Interviewer: The target is a DUF2059 domain-containing protein from Bacteria candidate phyla: MDIDYSKIEAELVEELALAGLPQPKREELLGKMLEALLKRIFMDTMERLGEKGMTEYESLIETEPSEAAVGKFLEEHIPNYGAFVQDIVDQFKKDIKAVAA

The starting nanobody, numbered sequentially, is: DVQLVESGGGLVQAGGSLGLSCAASGTIPRINILGWYRQAPGKQREMVATSVTNYTTRYADSAKGRFTISRDNAKNTVYLQMNSLKPEDTAVYYCNYLYLKKSHYLFEYWGQGTQVTVSS

Predicted starting complex, target first:
Amino acid sequence: MDIDYSKIEAELVEELALAGLPQPKREELLGKMLEALLKRIFMDTMERLGEKGMTEYESLIETEPSEAAVGKFLEEHIPNYGAFVQDIVDQFKKDIKAVAA
Amino acid sequence: DVQLVESGGGLVQAGGSLGLSCAASGTIPRINILGWYRQAPGKQREMVATSVTNYTTRYADSAKGRFTISRDNAKNTVYLQMNSLKPEDTAVYYCNYLYLKKSHYLFEYWGQGTQVTVSS
């Protein structure tokens, strides 16, 4: 299951009515939201890996691994990792809608 | 695959300037965080500046007003312009790249580091 990252920005603009803002302000808010999203995915991934998994992840990263090796590690430790990340993205969108309402 | 090549470090006197670059080989995914971190001897690695996708930047308090992060998307390169350097800026500077990719969702790269030494 692939994530469609190309539409995340469009959905954030639509959900929060950012199109009416001056471009510098719109870009600032998008950047903050995308940063929060990426950090949330990273933190939730580390939490799901647990202490042992985090240690193994850190050791893997130090070897300067290929993208394929990182993907394999994540899928092996978190089966169906794409769905895991999609759930985080969906919850993130719900959270920002609730605050904006 | 993405590989990071850092350059631009060296020795500079206090008050001077230095420009660092970090060139990424390969395709940079649309949603990413590119950043500069540093580690002084005996200290933990700390964030200096980050650039989120192409929208916003953040700076450590110690870097604000003196350092500027920027990108050249055509060259897949991120820069750190460091002005008004102080001896306490002496450290190994690392570039870092956190991104999501369709088939390899969460990924983090670190450069090998470049030494910056600021003499008083």
């Amino acid at each position: 299951m692939d994530i469609d990252y190309s539409k995340i920005e469009a959905e954030l603009v639509e959900e929060l009515a950012l199109a009416g803002l001056p471009q510098p302000k719109r870009e600032e808010l998008l950047g903050k939201m995308l940063e929060a999203l990426l950090k949330r995915i990273f933190m939730d991934t580390m939490e799901r890996l647990g202490e042992k998994g985090m240690t193994e992840y850190e050791s893997l990263i130090e070897t300067e691994p290929s993208e394929a090796a990182v993907g394999k590690f994540l899928e092996e430790h978190i089966p169906n990792y794409g769905a895991f990340v999609q759930d985080i993205v969906d919850q993130f969108k719900k959270d920002i809608k609730a605050v904006a309402a | 695959d993405v590989q990071l090549v850092e350059s631009g470090g060296g020795l500079v006197q206090a008050g001077g300037s230095l420009g660092l670059s970090c060139a990424a080989s390969g395709t940079i995914p649309r949603i990413n965080i590119l950043g500069w971190y540093r580690q002084a001897p005996g200290k933990q690695r700390e964030m200096v500046a980050t650039s989120v996708t192409n929208y916003t930047t953040r700076y450590a308090d110690s870097a604000k007003g003196r350092f500027t992060i920027s990108r050249d998307n055509a060259k897949n390169t991120v820069y750190l312009q460091m002005n008004s350097l102080k001896p306490e800026d002496t450290a190994v500077y690392y570039c870092n790249y956190l991104y999501l990719k369709k088939s390899h969702y969460l990924f983090e790269y670190w450069g090998q580091g470049t030494q910056v030494t600021v003499s008083s």

Designer: All structures and binding effects here are computed, not measured.

Interviewer: The first step is Y99H/F107W in the binder's CDR3. Y99 hydrogen-bonds to target E67, and F107 rests on target E67 and V70. Is this a predicted improvement?

Designer: No, it's a step backward, with no reliable pose. Tryptophan may be too bulky or histidine too short. The starting sequence remains the working design.

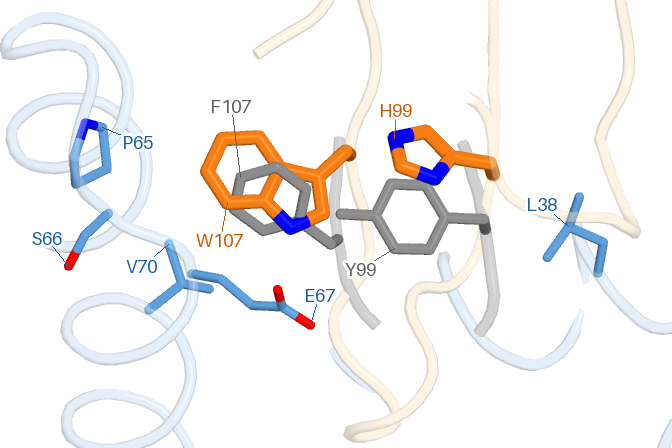
Y99H/F107W near target E67 and V70, with old side chains gray, new ones orange and target residues blue. These views use one predicted model apiece and draw its polar contacts as dashes; the text counts only contacts that most of the models share.

Interviewer: Next is R58N/K101A. In CDR2, R58 forms a salt bridge with target E35 but sits near the like-charged K39. In CDR3, K101 pairs with target E67. Does the model see an improvement or a regression?

Designer: A large improvement, and this becomes the working design. N58 hydrogen-bonds to E35, A101 grazes target I3 and Y5, and binder P29 and R30 settle against Y5. Relieved repulsion or a better-seated loop may outweigh the lost salt bridges.

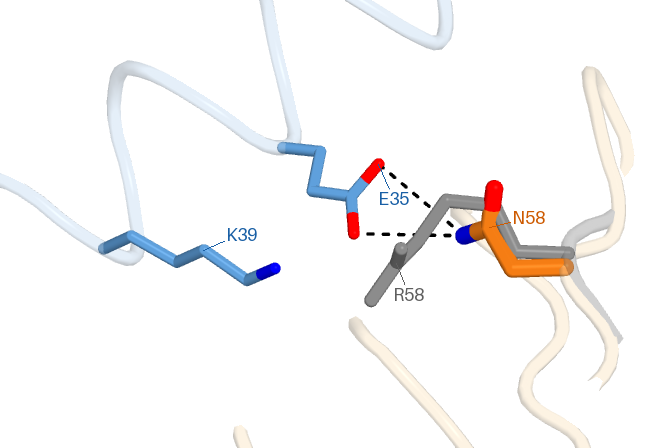
R58N beside target E35 and K39.

Interviewer: In R30N/L106G, CDR1's R30 touches target Y5 and forms a salt bridge with E9, while CDR3's L106 lies against target I41 and F42. How does the variant compare?

Designer: It is predicted to bind far more weakly, and its placement is uncertain. Losing both a charge pair and a hydrophobic anchor is the likely cause.

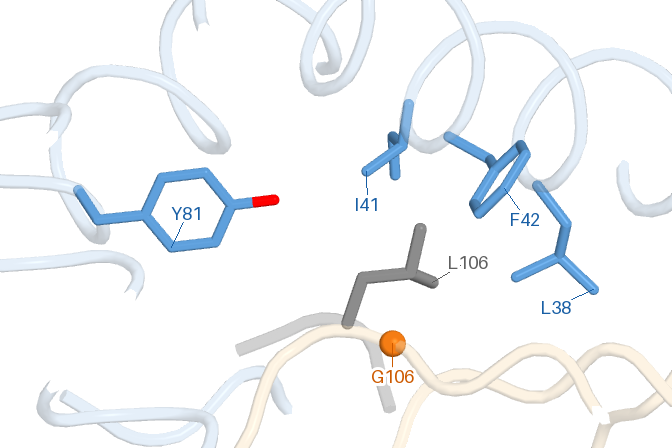
L106G beside target L38, I41, F42 and Y81.

Interviewer: With T53L/S103I, CDR2's T53 contacts target L34, and CDR3's S103 only brushes target G82. Is predicted binding preserved, improved or reduced?

Designer: Greatly reduced. No dependable pose emerges, so I can only suggest that one or both sites lack room for a larger, greasy side chain.

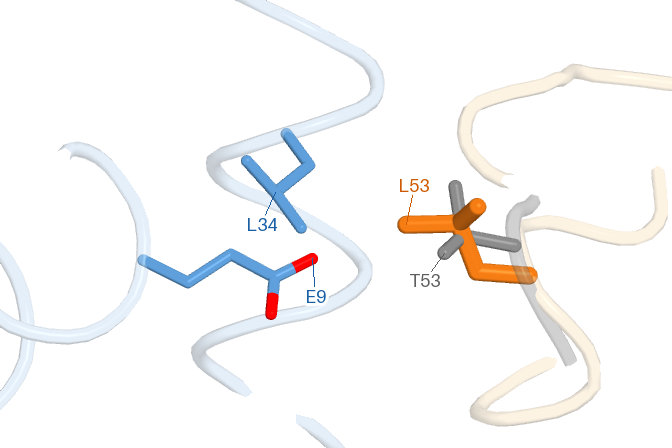
T53L near target E9 and L34.

Interviewer: P29R/I33L alters CDR1, where P29 leans on target Y5 and I33 on target E35 and L38. Would you expect it to help?

Designer: No, it should hinder engagement badly. R29 leaves Y5 and barely reaches target E67, while L33 trades L38 for K39. Binder K102 also loses its hold on Y5. Rigid proline and branched isoleucine may keep this loop in shape.

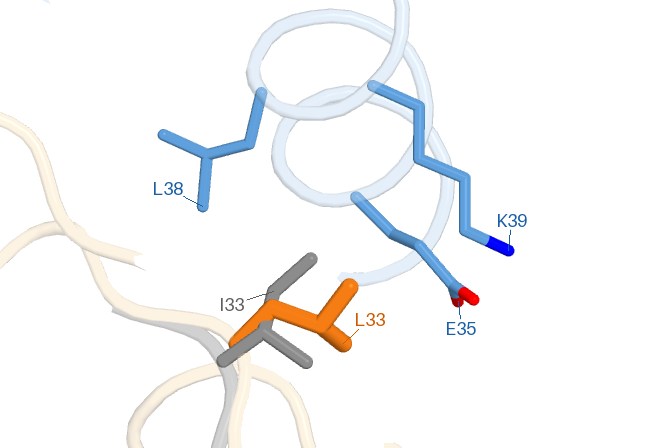
I33L beside target E35, L38 and K39.

Interviewer: L106I/F107L changes CDR3's contacts with target I41 and F42 at 106, and target E67 and V70 at 107. Does the model call it an improvement?

Designer: Yes, and it becomes the working design. Both positions keep those partners, and I106 adds target T45. Binder L98 reaches target F42, and S103 replaces Y99 as E67's hydrogen-bond partner. The new hydrophobic shapes probably let the loop sit more snugly.

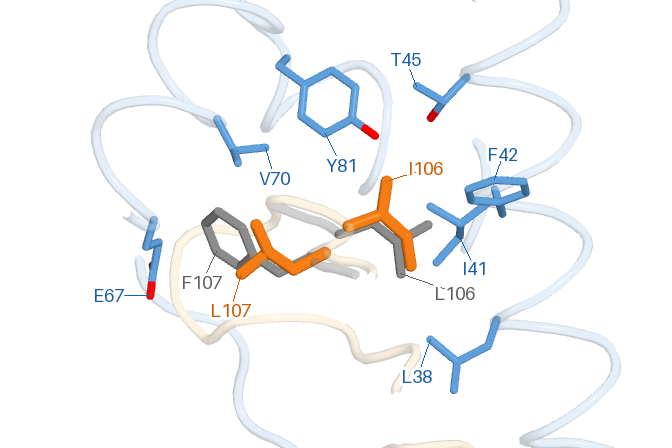
L106I/F107L near target I41, F42, T45, E67 and V70.

Interviewer: Now T50D/L100I. CDR2's T50 hardly meets target E35. CDR3's L100 touches target I3 and I41, and its backbone bonds to Y5. Is that a predicted gain or a regression?

Designer: A large regression. D50 gains a salt bridge to target K39 but sits near the negative E35. I100 contacts target Y5, L38 and I41 without the backbone bond, and binder P29 and R30 leave Y5. Repulsion or altered branching could be responsible.

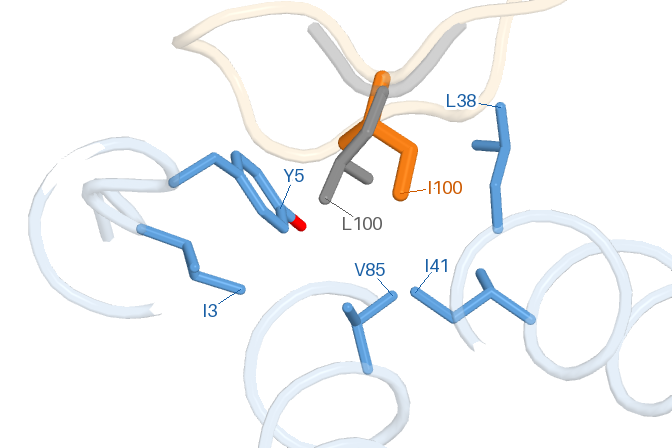
L100I among target I3, Y5, L38 and I41.

Interviewer: In L98N/I106F, both original CDR3 residues touch target F42, and I106 also meets I41 and T45. How does this variant bind?

Designer: Much more weakly, by prediction. N98 merely skims target L38, and F106 covers L38, I41 and F42 but not T45. Binder E108 also loses F42. A polar amide probably suits this greasy patch poorly, and the ring may crowd it.

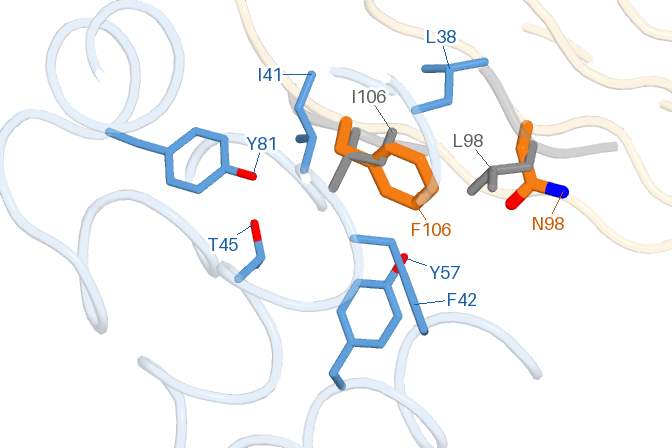
L98N/I106F near target L38, I41, F42 and T45.

Interviewer: Next is K102R/Y105L in CDR3. K102 touches target D2 and Y5, with backbone bonds to I3 and Y5. Y105 lies on target G71, L74, E75 and Y81, hydrogen-bonding to E75. What happens to modelled binding?

Designer: It is preserved, and the working design stays. R102 keeps the charge and contacts, adding a bond to I3's backbone. L105 keeps G71 and Y81 and adds target E67. Either the lost E75 bond matters little or the gains offset it.

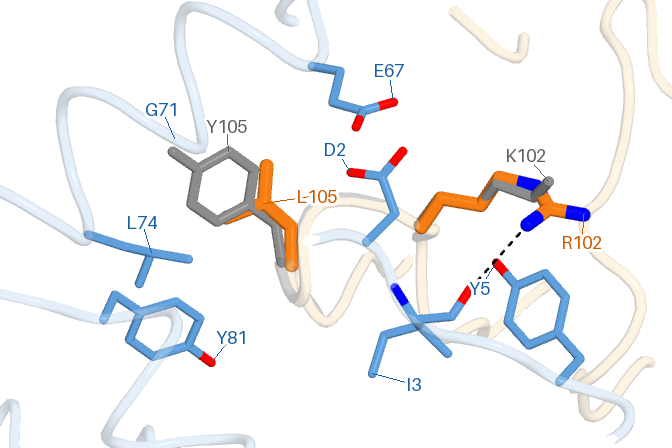
K102R/Y105L near target D2, I3, Y5, G71 and Y81.

Interviewer: For Y55P/S103G, CDR2's Y55 hydrogen-bonds to target E9 and spans E27, L30, G31 and L34. CDR3's S103 bonds to target E67. Should this help engagement?

Designer: No, it is expected to hinder it. P55 makes no lasting contact, while G103 swaps E67 for a backbone bond with target I3. Proline offers neither tyrosine's broad ring nor its hydroxyl, which plausibly explains the loss.

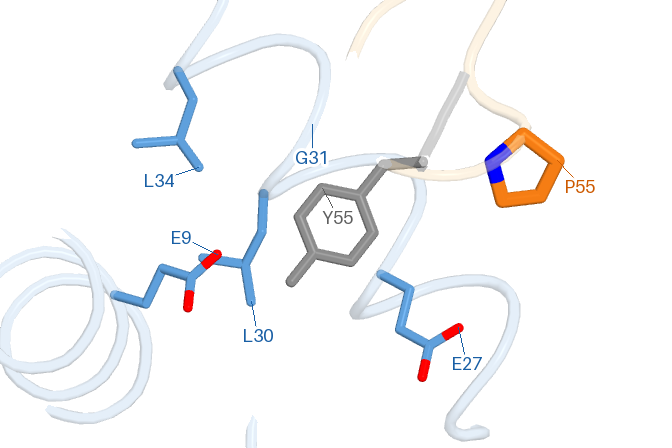
Y55P near target E9, E27, L30, G31 and L34.

Interviewer: Then T53S/H104G. CDR2's T53 now only grazes target L34. CDR3's H104 bonds to target M1's backbone and touches I3, G82 and V85. Is this an improvement in the model?

Designer: Yes, and it is the new working design. S53 still grazes L34, G104 lightly touches target I3, Y81 and V85, and binder Y109 gains target E64. The contacts don't readily explain it, though glycine might ease the loop's turn.

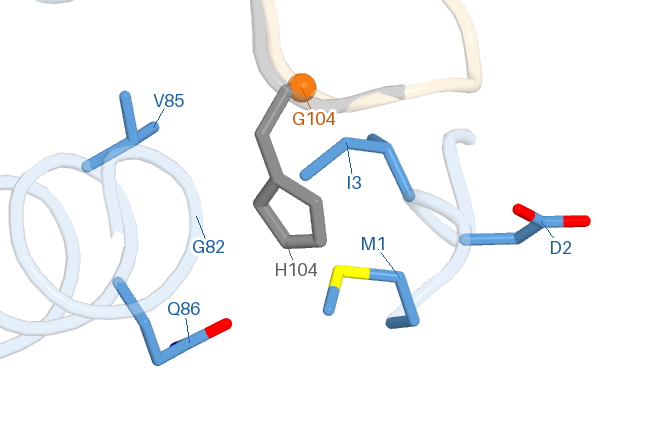
H104G near target M1, I3, G82 and V85.

Interviewer: In K102E/Y105L, binder K102 touches target D2 and bonds through its backbone to I3 and Y5. Y105 still covers target G71, L74, E75 and Y81. Is the prediction an improvement or a regression?

Designer: A regression. E102 keeps the backbone bonds but leaves D2, and L105 again touches target E67, G71 and Y81. Since Y105L was tolerated alongside arginine, I suspect the negative charge near D2, although the background has changed too.

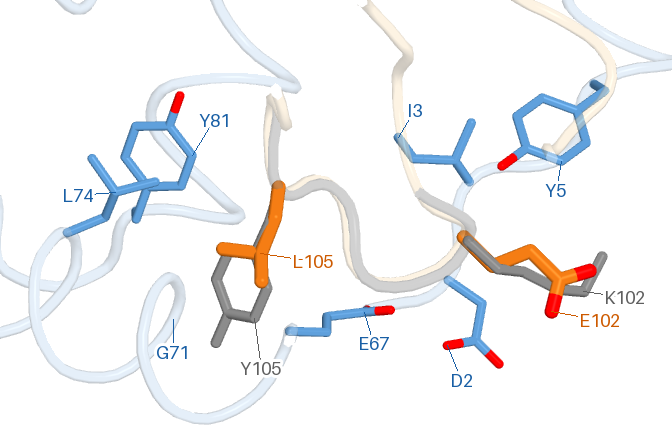
K102E/Y105L near target D2, I3, Y5, G71 and Y81.

Interviewer: With N58R/E108D, CDR2's N58 hydrogen-bonds to target E35, and CDR3's E108 rests on target F42. How does binding compare?

Designer: It is computed to match the working design, which stays. R58 regains its salt bridge, and D108 keeps F42 and adds a backbone bond to target Y57. This hints that the earlier gain owed more to K101A than to R58N, but E108D could mask a cost.

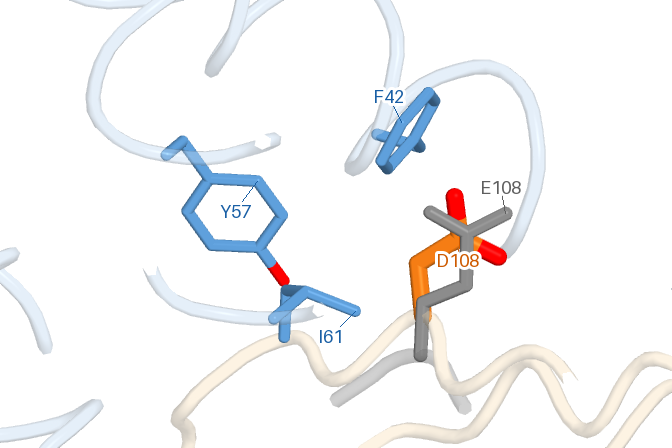
E108D near target F42, Y57 and I61.

Interviewer: G104P/L107I is in CDR3, where G104 skims target I3, Y81 and V85, and L107 meets target E67 and V70. Is predicted binding preserved, improved or reduced?

Designer: Preserved, so neither substitution is carried forward. P104 sits against target I3, G82 and V85, and I107 keeps the same partners. Proline's fit suggests that glycine's flexibility isn't essential, and that compactness may matter more.

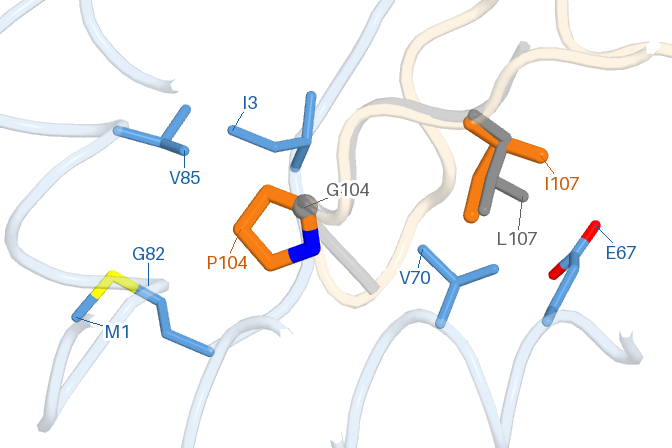
G104P/L107I near target I3, E67, V70, G82 and V85.

Interviewer: I106L/L107F restores the starting CDR3 pair. I106 currently touches target L38, I41 and F42, and L107 touches target E67 and V70. Would you expect it to help?

Designer: No, it should hinder engagement. F107 keeps its partners, but L106 lacks L38, and binder L98 loses F42. That supports a better fit for the isoleucine and leucine pair, without separating their contributions.

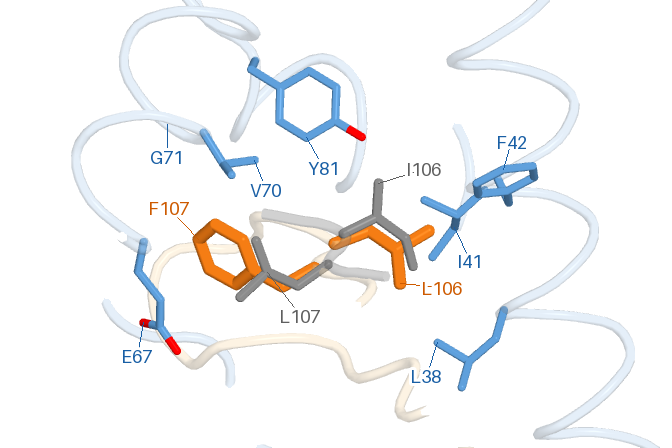
I106L/L107F near target L38, I41, F42, E67 and V70.

Interviewer: In S53T/Y109D, CDR2's S53 brushes target L34. CDR3's Y109 lies on target E64 and P65, bonding to P65's backbone. Is this a predicted improvement?

Designer: No, it's a step backward. T53 brushes L34 as before, while D109 has no stable contact. Aspartate probably falls short of this acidic loop and is repelled by it, though undoing T53S may contribute.

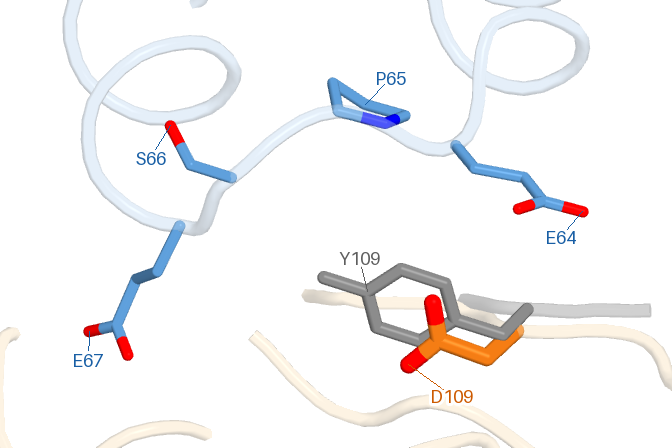
Y109D near target E64, P65, S66 and E67.

Interviewer: For N32L/Y55S, CDR1's N32 scarcely touches target L38, while CDR2's Y55 bonds to target E9 and covers the helix from E27 to L34. Does the model see an improvement or a regression?

Designer: A large regression. L32 still scarcely touches L38, and S55 holds no steady contact. Binder R30 loses target Y5, and I31 loses target I8. Serine keeps a hydroxyl but likely lacks the reach and surface, although N32L may share the blame.

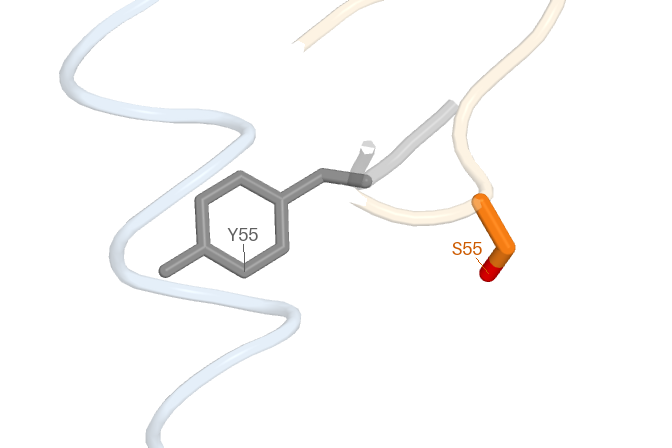
Y55S, with the old binder laid onto the new pose and no target residue close enough to draw.

Interviewer: Which design is best overall?

Designer: The one carrying T53S/R58N/K101A/H104G/L106I/L107 in place of the original residues, with that leucine coming from F107L. It has a confidently modelled interface and is predicted to bind far better than the start.

Its sequence is: DVQLVESGGGLVQAGGSLGLSCAASGTIPRINILGWYRQAPGKQREMVATSVSNYTTNYADSAKGRFTISRDNAKNTVYLQMNSLKPEDTAVYYCNYLYLAKSGYILEYWGQGTQVTVSS

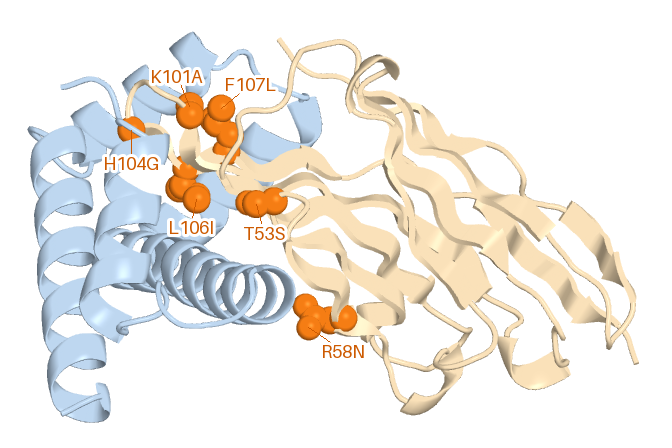
The final complex, with the target pale blue, the binder pale orange and side chains differing from the start as orange spheres.

Interviewer: What does this target want from a binder?

Designer: The predictions favor aliphatic side chains over target L38, I41 and F42, supplied by binder I31, I33, L98, L100 and I106, with leucine or isoleucine at 107 against target V70. They favor tyrosine at binder 55, reaching target E9 and the L34 helix, and at 109, against target E64 and P65. Binder P29 and R30 cover target Y5, with R30 also pairing with E9. Position 102 bonds through its backbone to target I3 and Y5, and seems to prefer lysine or arginine near D2. Compact residues suit binder 53, 101 and 104, while 58 and 105 look more forgiving.

The predictions disfavor acids at binder 50, 102 and 109, all near target acids, along with large rings at 106 or 107 and stripping hydrophobic surface from 55, 98 or 106. Because substitutions came in pairs, each single-position preference remains an inference.